Biochemist: A glutamate on a helix of the transcription-repair coupling factor sits among three aromatic rings and an arginine from our antibody Fv.

The target is: MANLKKGFVHTVFFWLKDKTNEADHKALHAGLLELSKIDLIQTAYVGLPADTNRAVIDSSYQFSITFVFDTPEQQAAYQTDPDHLAFVEKCSHLWEKVVVYDAES

The starting antibody is: VH: EVQLVQSGAEVKKPGESLKISCKGSGYDFDNLFIGWVRQMPGKGLEWMGLIFDDIDLIEYSPSFQGQVTISADKSITTAYLQWSSLKASDTAMYYCARLRYGGGLYYASWGQGTLVTVSS VL: DIVMTQTPLSSPVTLGQPASISCRSSQSLLSSLGRTRLSWLQQRPGQPPRLLIYEASNRASGVPDRFSGSGAGTDFTLKISRVEAEDVGVYYCMQSFQLPYTFGGGTKVEIK

In silico complex, binder last:
């Protein structure tokens, strides 16, 4: 039987302002990889849209992250973590839209 | 170069409301990350709080929680500090400062200050 | 909240002589990405604060090399190797590691 994990799952999707700008794409990607190293994060994933095509799949974004925390308190601490705030200040001019999904188990 | 220009000096009576401003210029304010600092006459610097619109963050020092309101209007690159009912003890210099990334996270740009005098 | 303790409160100095200012934090200011979130500010008489040092040891643009910052973890030092008349003012350390951000109490540097 698979073991059902408990935690706080923080998922974000990013849409770039200029989807054709290679430098912007590279800059946001590097920023997200750096962000993923914050030690409050128990498990980190940084990705791009997969090559999948069903009607229910929204692949219009350029980047996704999924960060898993042990507790809601750790996710709250992450939001004001100095490296997270630095990432947002450095990179937020690159995106037009973000969508956040937070889930608890 | 980022420049922060604060609204002019204010002379008020206890019980009056006040909203002072901090307008940024010199670059894109897609991310408005502004802190407010009080300096009472002859005293040190006290961090009052900050606003960072991108993550809907407004944070107050415990000493100022419920005493002031921090807000912003991103369309005009302006942060605000306001009181609903001033007290004589609010007499101080108020600075705004922009938190910047440029090899670290630090308050690189400071406004010129707004002197608020509250006297009966 | 992180408490920043600054010593001395006042540092009278002969022109051309060194000054040393200490700042201690109640907890480490080292972020998970290895950035020390400690700044030093200078406030000359009648002026707004000015950034001198960021990340404990890096001089801000336009800051003379007689200013140097050092330290790690919880203990930090600002040194002025040769005090000049324009260095008169109050110096503050500040942490930007954890909200709410906090300042040290300040050190007044003055010419004796």
């Amino acid at each position: 039987m698979a073991n059902l994990k408990k935690g706080f799952v923080h998922t974000v999707f990013f849409w770039l302002k200029d989807k054709t700008n290679e430098a912007d794409h590279k800059a946001l990607h590097a920023g997200l990889l750096e962000l993923s190293k914050i030690d409050l994060i128990q498990t980190a994933y940084v990705g791009l849209p997969a090559d999948t095509n069903r009607a229910v799949i929204d692949s219009s974004y350029q980047f996704s992250i999924t960060f898993v925390f042990d507790t809601p308190e750790q996710q709250a601490a992450y939001q004001t973590d100095p490296d997270h705030l630095a990432f947002v200040e450095k990179c937020s001019h690159l995106w037009e839209k973000v969508v956040v999904y937070d889930a608890e188990s | 170069e980022v420049q922060l220009v604060q609204s002019g000096a204010e002379v008020k009576k206890p019980g009056e409301s006040l909203k002072i401003s901090c307008k940024g210029s010199g670059y894109d304010f897609d991310n408005l990350f502004i802190g407010w600092v009080r300096q009472m006459p002859g005293k040190g610097l006290e961090w009052m709080g900050l606003i960072f619109d991108d993550i809907d963050l407004i944070e107050y020092s415990p000493s100022f929680q419920g005493q002031v309101t921090i807000s912003a209007d991103k369309s005009i690159t302006t942060a605000y500090l306001q009181w609903s009912s001033l007290k004589a003890s609010d007499t101080a210099m108020y600075y705004c400062a922009r938190l910047r990334y440029g090899g670290g996270l630090y308050y690189a740009s400071w406004g010129q200050g707004t002197l608020v005098t509250v006297s009966s | 909240d992180i408490v920043m303790t600054q010593t001395p409160l006042s540092s009278p100095v002969t022109l051309g002589q060194p000054a040393s200012i200490s700042c201690r934090s109640s907890q480490s200011l080292l972020s998970s990405l290895g950035r020390t979130r400690l700044s030093w500010l200078q406030q000359r008489p009648g002026q707004p604060p000015r950034l001198l040092i960021y990340e404990a040891s890096n001089r801000a643009s336009g800051v003379p090399d007689r200013f140097s910052g050092s330290g790690a973890g919880t203990d930090f030092t600002l040194k002025i190797s040769r005090v000049e008349a324009e260095d008169v003012g109050v110096y503050y350390c500040m942490q930007s590691f954890q909200l709410p951000y906090t300042f040290g109490g300040g050190t007044k540097v003055e010419i004796k």

Structural biologist: That is Glu89, which faces the heavy chain, while Asp83 faces the light. All structures and binding effects here come from calculation, not experiment. H: and L: mark the antibody chains, unprefixed residues are the target's, and numbering is sequential along each chain.

Biochemist: What comes of H: leucine 57 to threonine with L: serine 32 to tyrosine?

Structural biologist: H:Leu57 grazes Leu85, while L:Ser32, in CDR-L1, rests against Ile38 and Asp39 and hydrogen-bonds to Asp83 and the Asp39 backbone. The predicted loss is large. No reliable pose emerges, so crowding by the ring is only a guess.

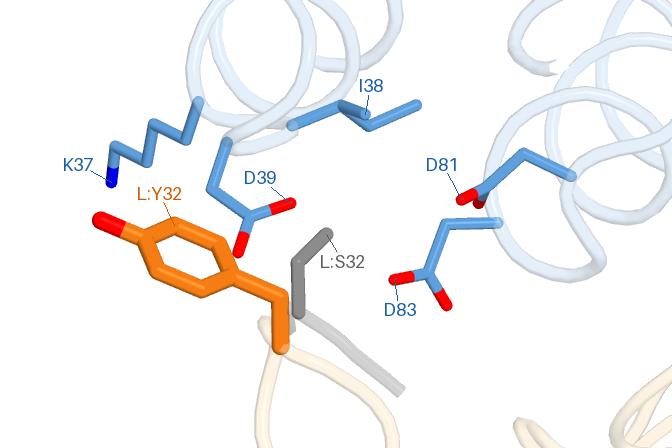
L: serine 32 to tyrosine near Asp39 and Asp83, with the old side chain gray, the new orange and target residues blue. These views use one predicted model apiece and draw its polar contacts as dashes; some don't hold up in repeat predictions, and the text doesn't count them.

Biochemist: And H: asparagine 31 to phenylalanine with L: serine 32 to alanine?

Structural biologist: H:Asn31 skims Glu89 and Ser92, and L:Ser32 links the two aspartates. The modelled interaction gets weaker. The pose is uncertain, but losing the hydroxyl may cost hydrogen bonds.

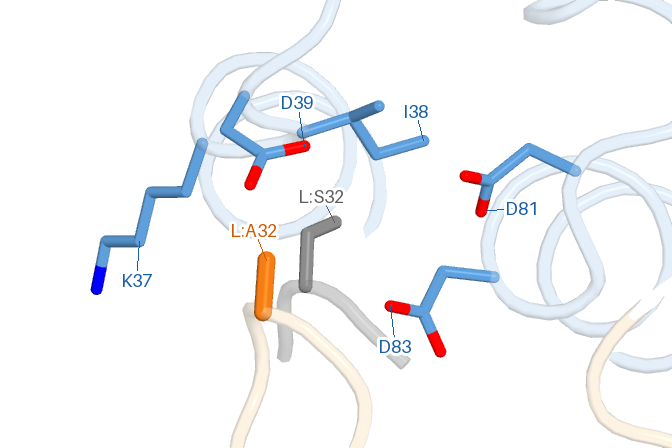
L: serine 32 to alanine, beside Asp39 and Asp83.

Biochemist: What about H: aspartate 54 to alanine and L: leucine 99 to serine?

Structural biologist: H:Asp54, in CDR-H2, hydrogen-bonds to Ser92, and L:Leu99, in CDR-L3, leans on Thr80. The predicted effect is negative. Alanine only brushes Val88 and Ser92, serine makes no lasting contact, and CDR-L1 loses bonds to Asp83, perhaps because the antibody shifts.

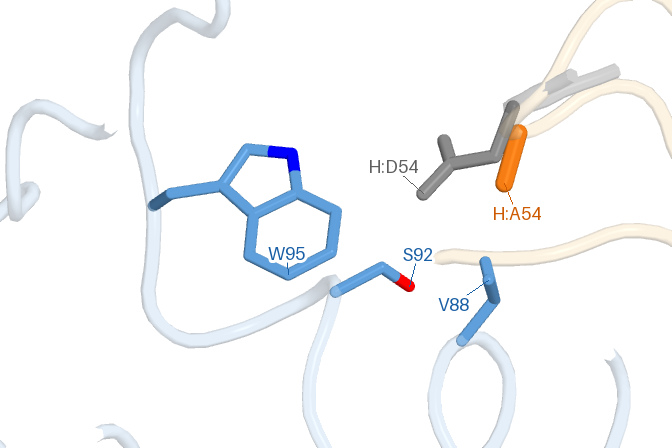
H: aspartate 54 to alanine, near Val88 and Ser92.

Biochemist: How does H: asparagine 31 to threonine fare with L: serine 32 to tyrosine?

Structural biologist: The asparagine borders Glu89 and Ser92, and the serine bonds to Asp39 and Asp83. The pair is expected to reduce affinity. Threonine stays peripheral, while tyrosine lies against Asp39 without serine's hydrogen bonds, a plausible cause.

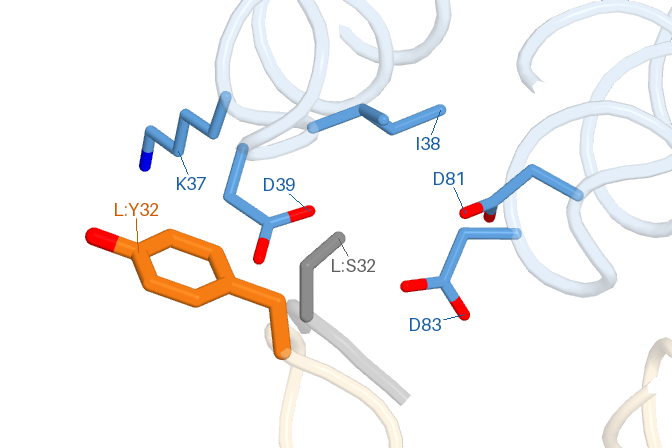
L: serine 32 to tyrosine, beside Ile38, Asp39 and Asp83.

Biochemist: And L: serine 32 to threonine with L: phenylalanine 97 to tyrosine?

Structural biologist: L:Ser32 spans the aspartates, and L:Phe97 covers Pro82. This is a predicted loss. Tyrosine still covers Pro82 and threonine bonds to Asp39, but the side-chain bond to Asp83 goes, possibly because the added methyl reorients the hydroxyl.

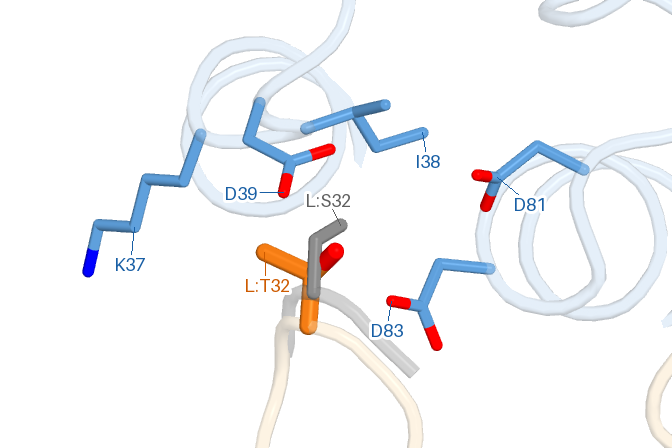
L: serine 32 to threonine, near Asp39 and Asp83.

Biochemist: What of H: asparagine 31 to tyrosine with L: leucine 33 to arginine?

Structural biologist: H:Asn31 lightly meets Glu89 and Ser92. L:Leu33 nestles against Glu34, Lys37 and Asp83, its backbone bonding to Asp83. The modelled interaction gets much weaker. Without a dependable pose, contacts cannot explain why.

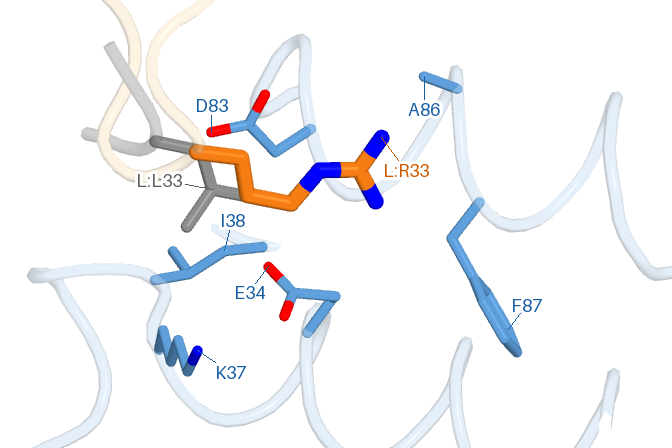
L: leucine 33 to arginine, among Glu34, Lys37 and Asp83.

Biochemist: And H: aspartate 30 to arginine with L: phenylalanine 97 to tyrosine?

Structural biologist: H:Asp30 just reaches His93, and L:Phe97 sits on Pro82. Predicted affinity is essentially unchanged, so the start remains the running best. Arginine settles against His93 and tyrosine keeps Pro82. That apparent tolerance suggests L:Thr32 is the liability in the earlier pairing.

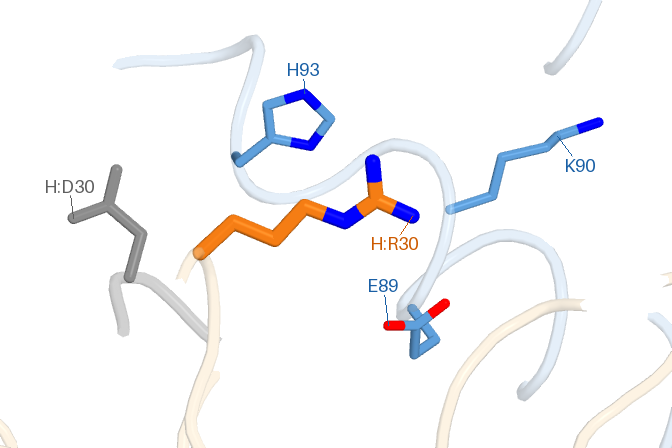
H: aspartate 30 to arginine near His93, with the old binder laid onto the new pose.

Biochemist: What about H: arginine 100 to proline and L: serine 96 to threonine?

Structural biologist: H:Arg100, in CDR-H3, forms a salt bridge with Glu89, and L:Ser96 grazes Pro82. The pair is predicted to stabilize the complex and joins the running best. Both new residues make only glancing contact, while H:Phe33 gains Val88 and H:Tyr101 trades Ala86 for His93. Proline may stiffen the loop enough to outweigh the lost bridge, though neither change is isolated.

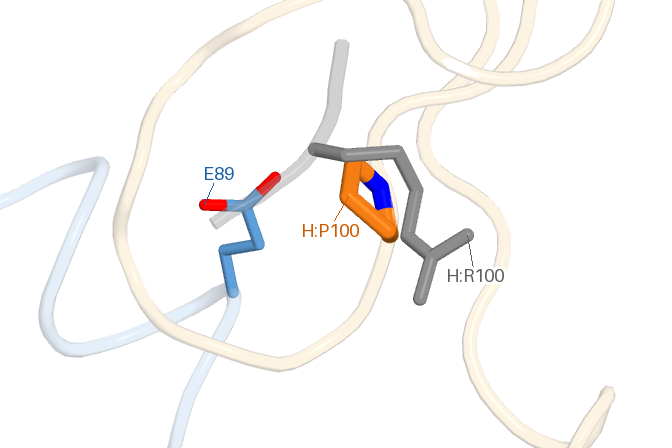
H: arginine 100 to proline, beside Glu89.

Biochemist: And H: aspartate 54 to alanine with L: arginine 35 to threonine?

Structural biologist: H:Asp54 touches and bonds to Ser92, and L:Arg35 skims Asp83. The predicted effect is positive, and both carry forward. Alanine hardly meets the target and threonine has no stable contact, but H:Arg98 gains a salt bridge to Glu89, so the benefit may be indirect. The earlier loss with this alanine may reflect its partner or background.

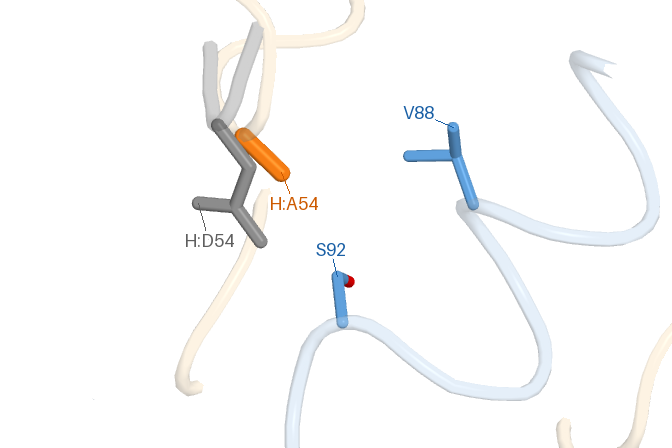
H: aspartate 54 to alanine, beside Val88 and Ser92.

Biochemist: How about H: phenylalanine 33 to aspartate with H: glycine 102 to glutamate?

Structural biologist: H:Phe33, in CDR-H1, lies across Val88 and Glu89, and the H:Gly102 backbone bonds to Glu89. These changes are expected to reduce affinity. Aspartate puts negative charge beside Glu89, and backbone bonds from H:102 and H:103 vanish. Repulsion and lost packing probably both contribute.

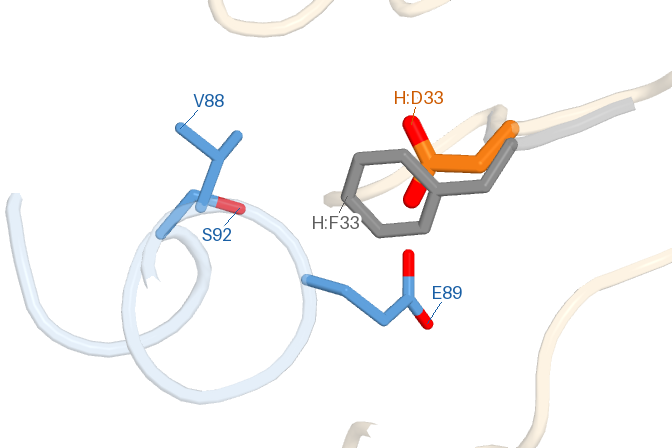
H: phenylalanine 33 to aspartate, near Val88 and Glu89.

Biochemist: And H: tyrosine 101 to asparagine with L: arginine 37 to tyrosine?

Structural biologist: H:Tyr101 rests on His93, while L:Arg37 touches Pro82 and pairs with Asp83's charge. The modelled interaction gets stronger, so both enter the running best. L:Tyr37 lies on Pro82 and hydrogen-bonds to its backbone and to Asp83. H:Asn101 merely brushes Glu89, which gains a backbone bond from H:Gly104 and loses the H:Arg98 bridge. Well-aimed hydrogen bonds may suit these acids better than charge pairing.

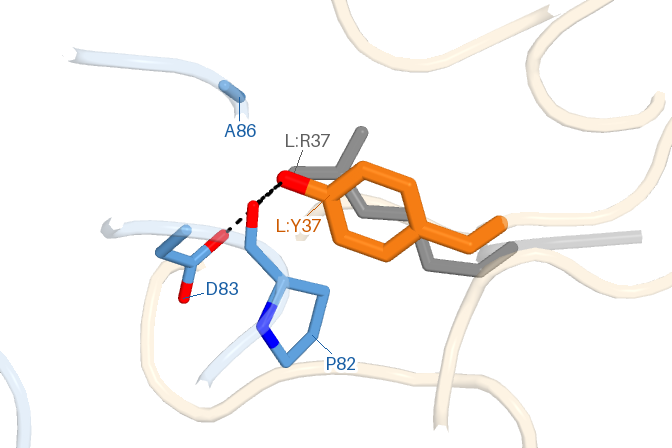
L: arginine 37 to tyrosine, beside Pro82 and Asp83.

Biochemist: What comes of H: glycine 102 to alanine with L: leucine 33 to tyrosine?

Structural biologist: The glycine's backbone bonds to Glu89, and the leucine now fits against Lys37, Ile38 and Asp83. The trial gives a predicted loss. Tyrosine bonds to Glu34 but leaves Lys37 and Ile38, and alanine drops the Glu89 bond. New contacts from L:Ser32 apparently cannot compensate.

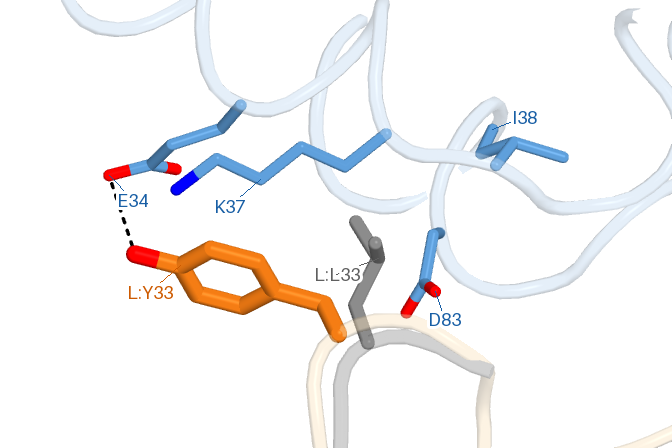
L: leucine 33 to tyrosine, among Glu34, Lys37 and Ile38.

Biochemist: And H: leucine 99 to arginine with L: phenylalanine 97 to leucine?

Structural biologist: H:Leu99 presses on Glu89, and L:Phe97 on Pro82. The pair is predicted to destabilize the complex greatly. Both contacts persist and arginine adds a salt bridge, yet H:Gly102 and H:Gly104 release Glu89, and L:Tyr37 loses its Pro82 bond. Arginine may compete with the loop, while leucine may support L:Tyr37 less well.

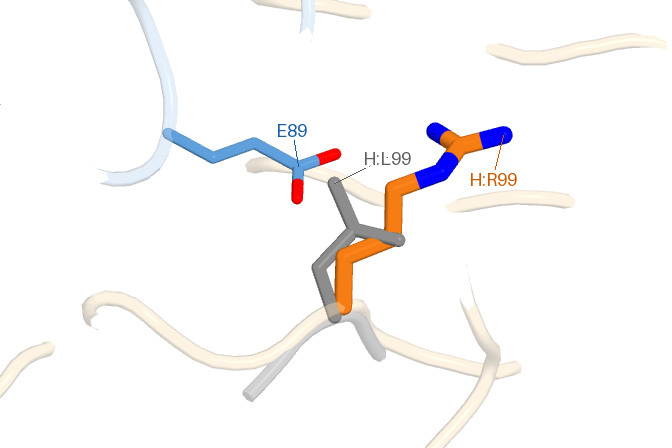
H: leucine 99 to arginine, beside Glu89.

Biochemist: What about L: tyrosine 37 to histidine and L: tyrosine 101 to valine?

Structural biologist: L:Tyr37 bonds to Pro82 and Asp83, and L:Tyr101 grazes Leu85. The predicted effect is strongly negative. Histidine touches Pro82 but makes neither bond, probably for lack of reach. Valine loses contact, and the H:Gly104 bond to Glu89 also goes.

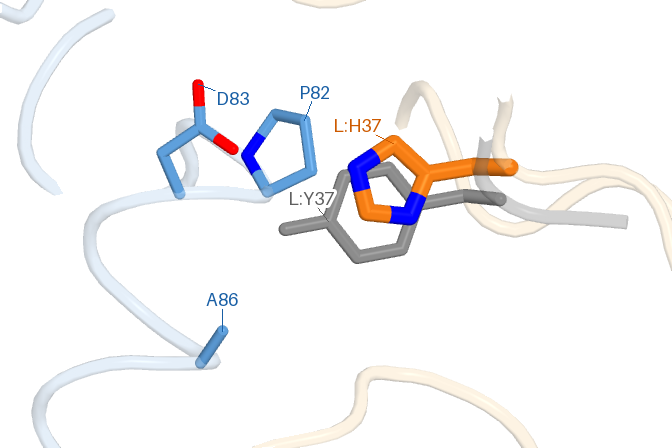
L: tyrosine 37 to histidine, near Pro82 and Asp83.

Biochemist: And H: proline 100 to histidine with L: leucine 33 to lysine?

Structural biologist: The proline skims Glu89, and the leucine contacts Lys37, Ile38 and Asp83. The modelled interaction weakens. Lysine trades Lys37 and Ile38 for a salt bridge with Glu34. Histidine stays marginal, while H:Leu99 and H:Gly104 lose Glu89. An exposed bridge may be poor payment for packing and loop shape.

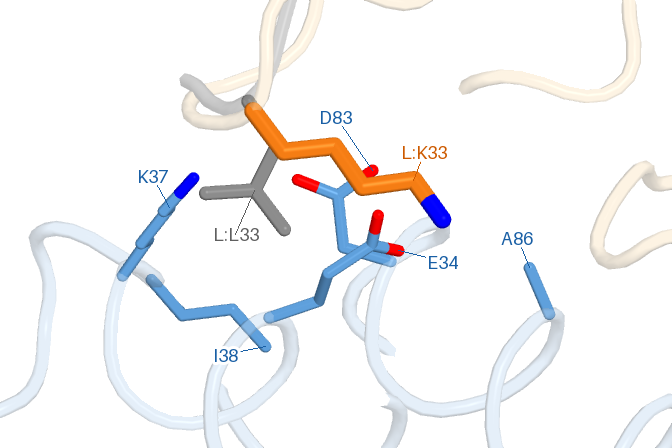
L: leucine 33 to lysine, among Glu34, Lys37 and Ile38.

Biochemist: How does H: glycine 103 to glutamine fare with L: serine 32 to arginine?

Structural biologist: H:Gly103 bonds to Glu89, and L:Ser32 to the Asp39 backbone. The pair is expected to reduce affinity. Glutamine keeps its backbone bond, whereas arginine touches Asp39 without bonding, making it the likelier cause.

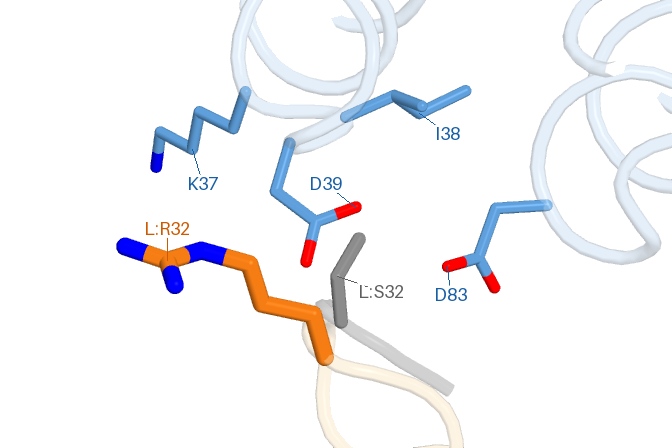
L: serine 32 to arginine, beside Asp39 and Asp83.

Biochemist: And H: phenylalanine 33 to tryptophan with L: threonine 35 to arginine?

Structural biologist: H:Phe33 covers Val88 and Glu89, and L:Thr35 scarcely reaches Asp83. Predicted affinity stays about level, and neither is kept. Tryptophan covers the same residues and arginine only brushes Asp83 and Ala86, suggesting that either ring serves.

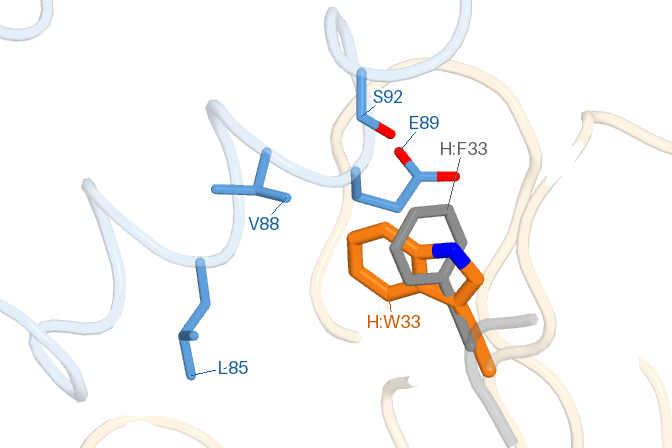
H: phenylalanine 33 to tryptophan, near Val88 and Glu89.

Biochemist: Which design comes out best overall?

Structural biologist: The one carrying H:Ala54, H:Pro100, H:Asn101, L:Thr35, L:Tyr37 and L:Thr96, a large predicted gain over the start, with a confidently modelled interface.

Its sequence is: VH: EVQLVQSGAEVKKPGESLKISCKGSGYDFDNLFIGWVRQMPGKGLEWMGLIFDAIDLIEYSPSFQGQVTISADKSITTAYLQWSSLKASDTAMYYCARLPNGGGLYYASWGQGTLVTVSS VL: DIVMTQTPLSSPVTLGQPASISCRSSQSLLSSLGTTYLSWLQQRPGQPPRLLIYEASNRASGVPDRFSGSGAGTDFTLKISRVEAEDVGVYYCMQTFQLPYTFGGGTKVEIK

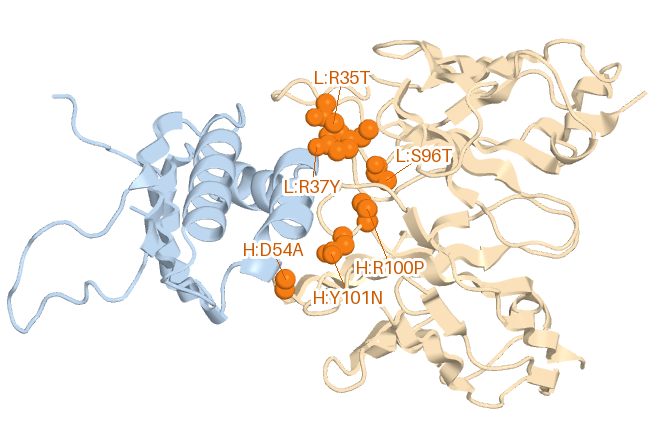
The whole final complex, target pale blue and binder pale orange, with side chains that differ from the start as orange spheres.

Biochemist: So what does this target want from a binder?

Structural biologist: Since the changes come in pairs, preferences at single positions are inferences. Around Glu89, the predictions favor backbone hydrogen bonds from H:Gly102, H:Gly103 and H:Gly104, with proline at H:100, leucine at H:99 and an aromatic ring at H:33. Around Pro82 and Asp83, they favor tyrosine at L:37 for packing and hydrogen bonding, and a ring at L:97. Toward Lys37, Ile38 and Asp39, they favor small, polar serine at L:32 and nonpolar leucine at L:33. H:Leu105 and L:Leu99 add packing along the helix.

They disfavor negative charge beside Glu89, bulk at L:32, and salt bridges gained at the expense of packing or backbone hydrogen bonds, however acidic the site looks.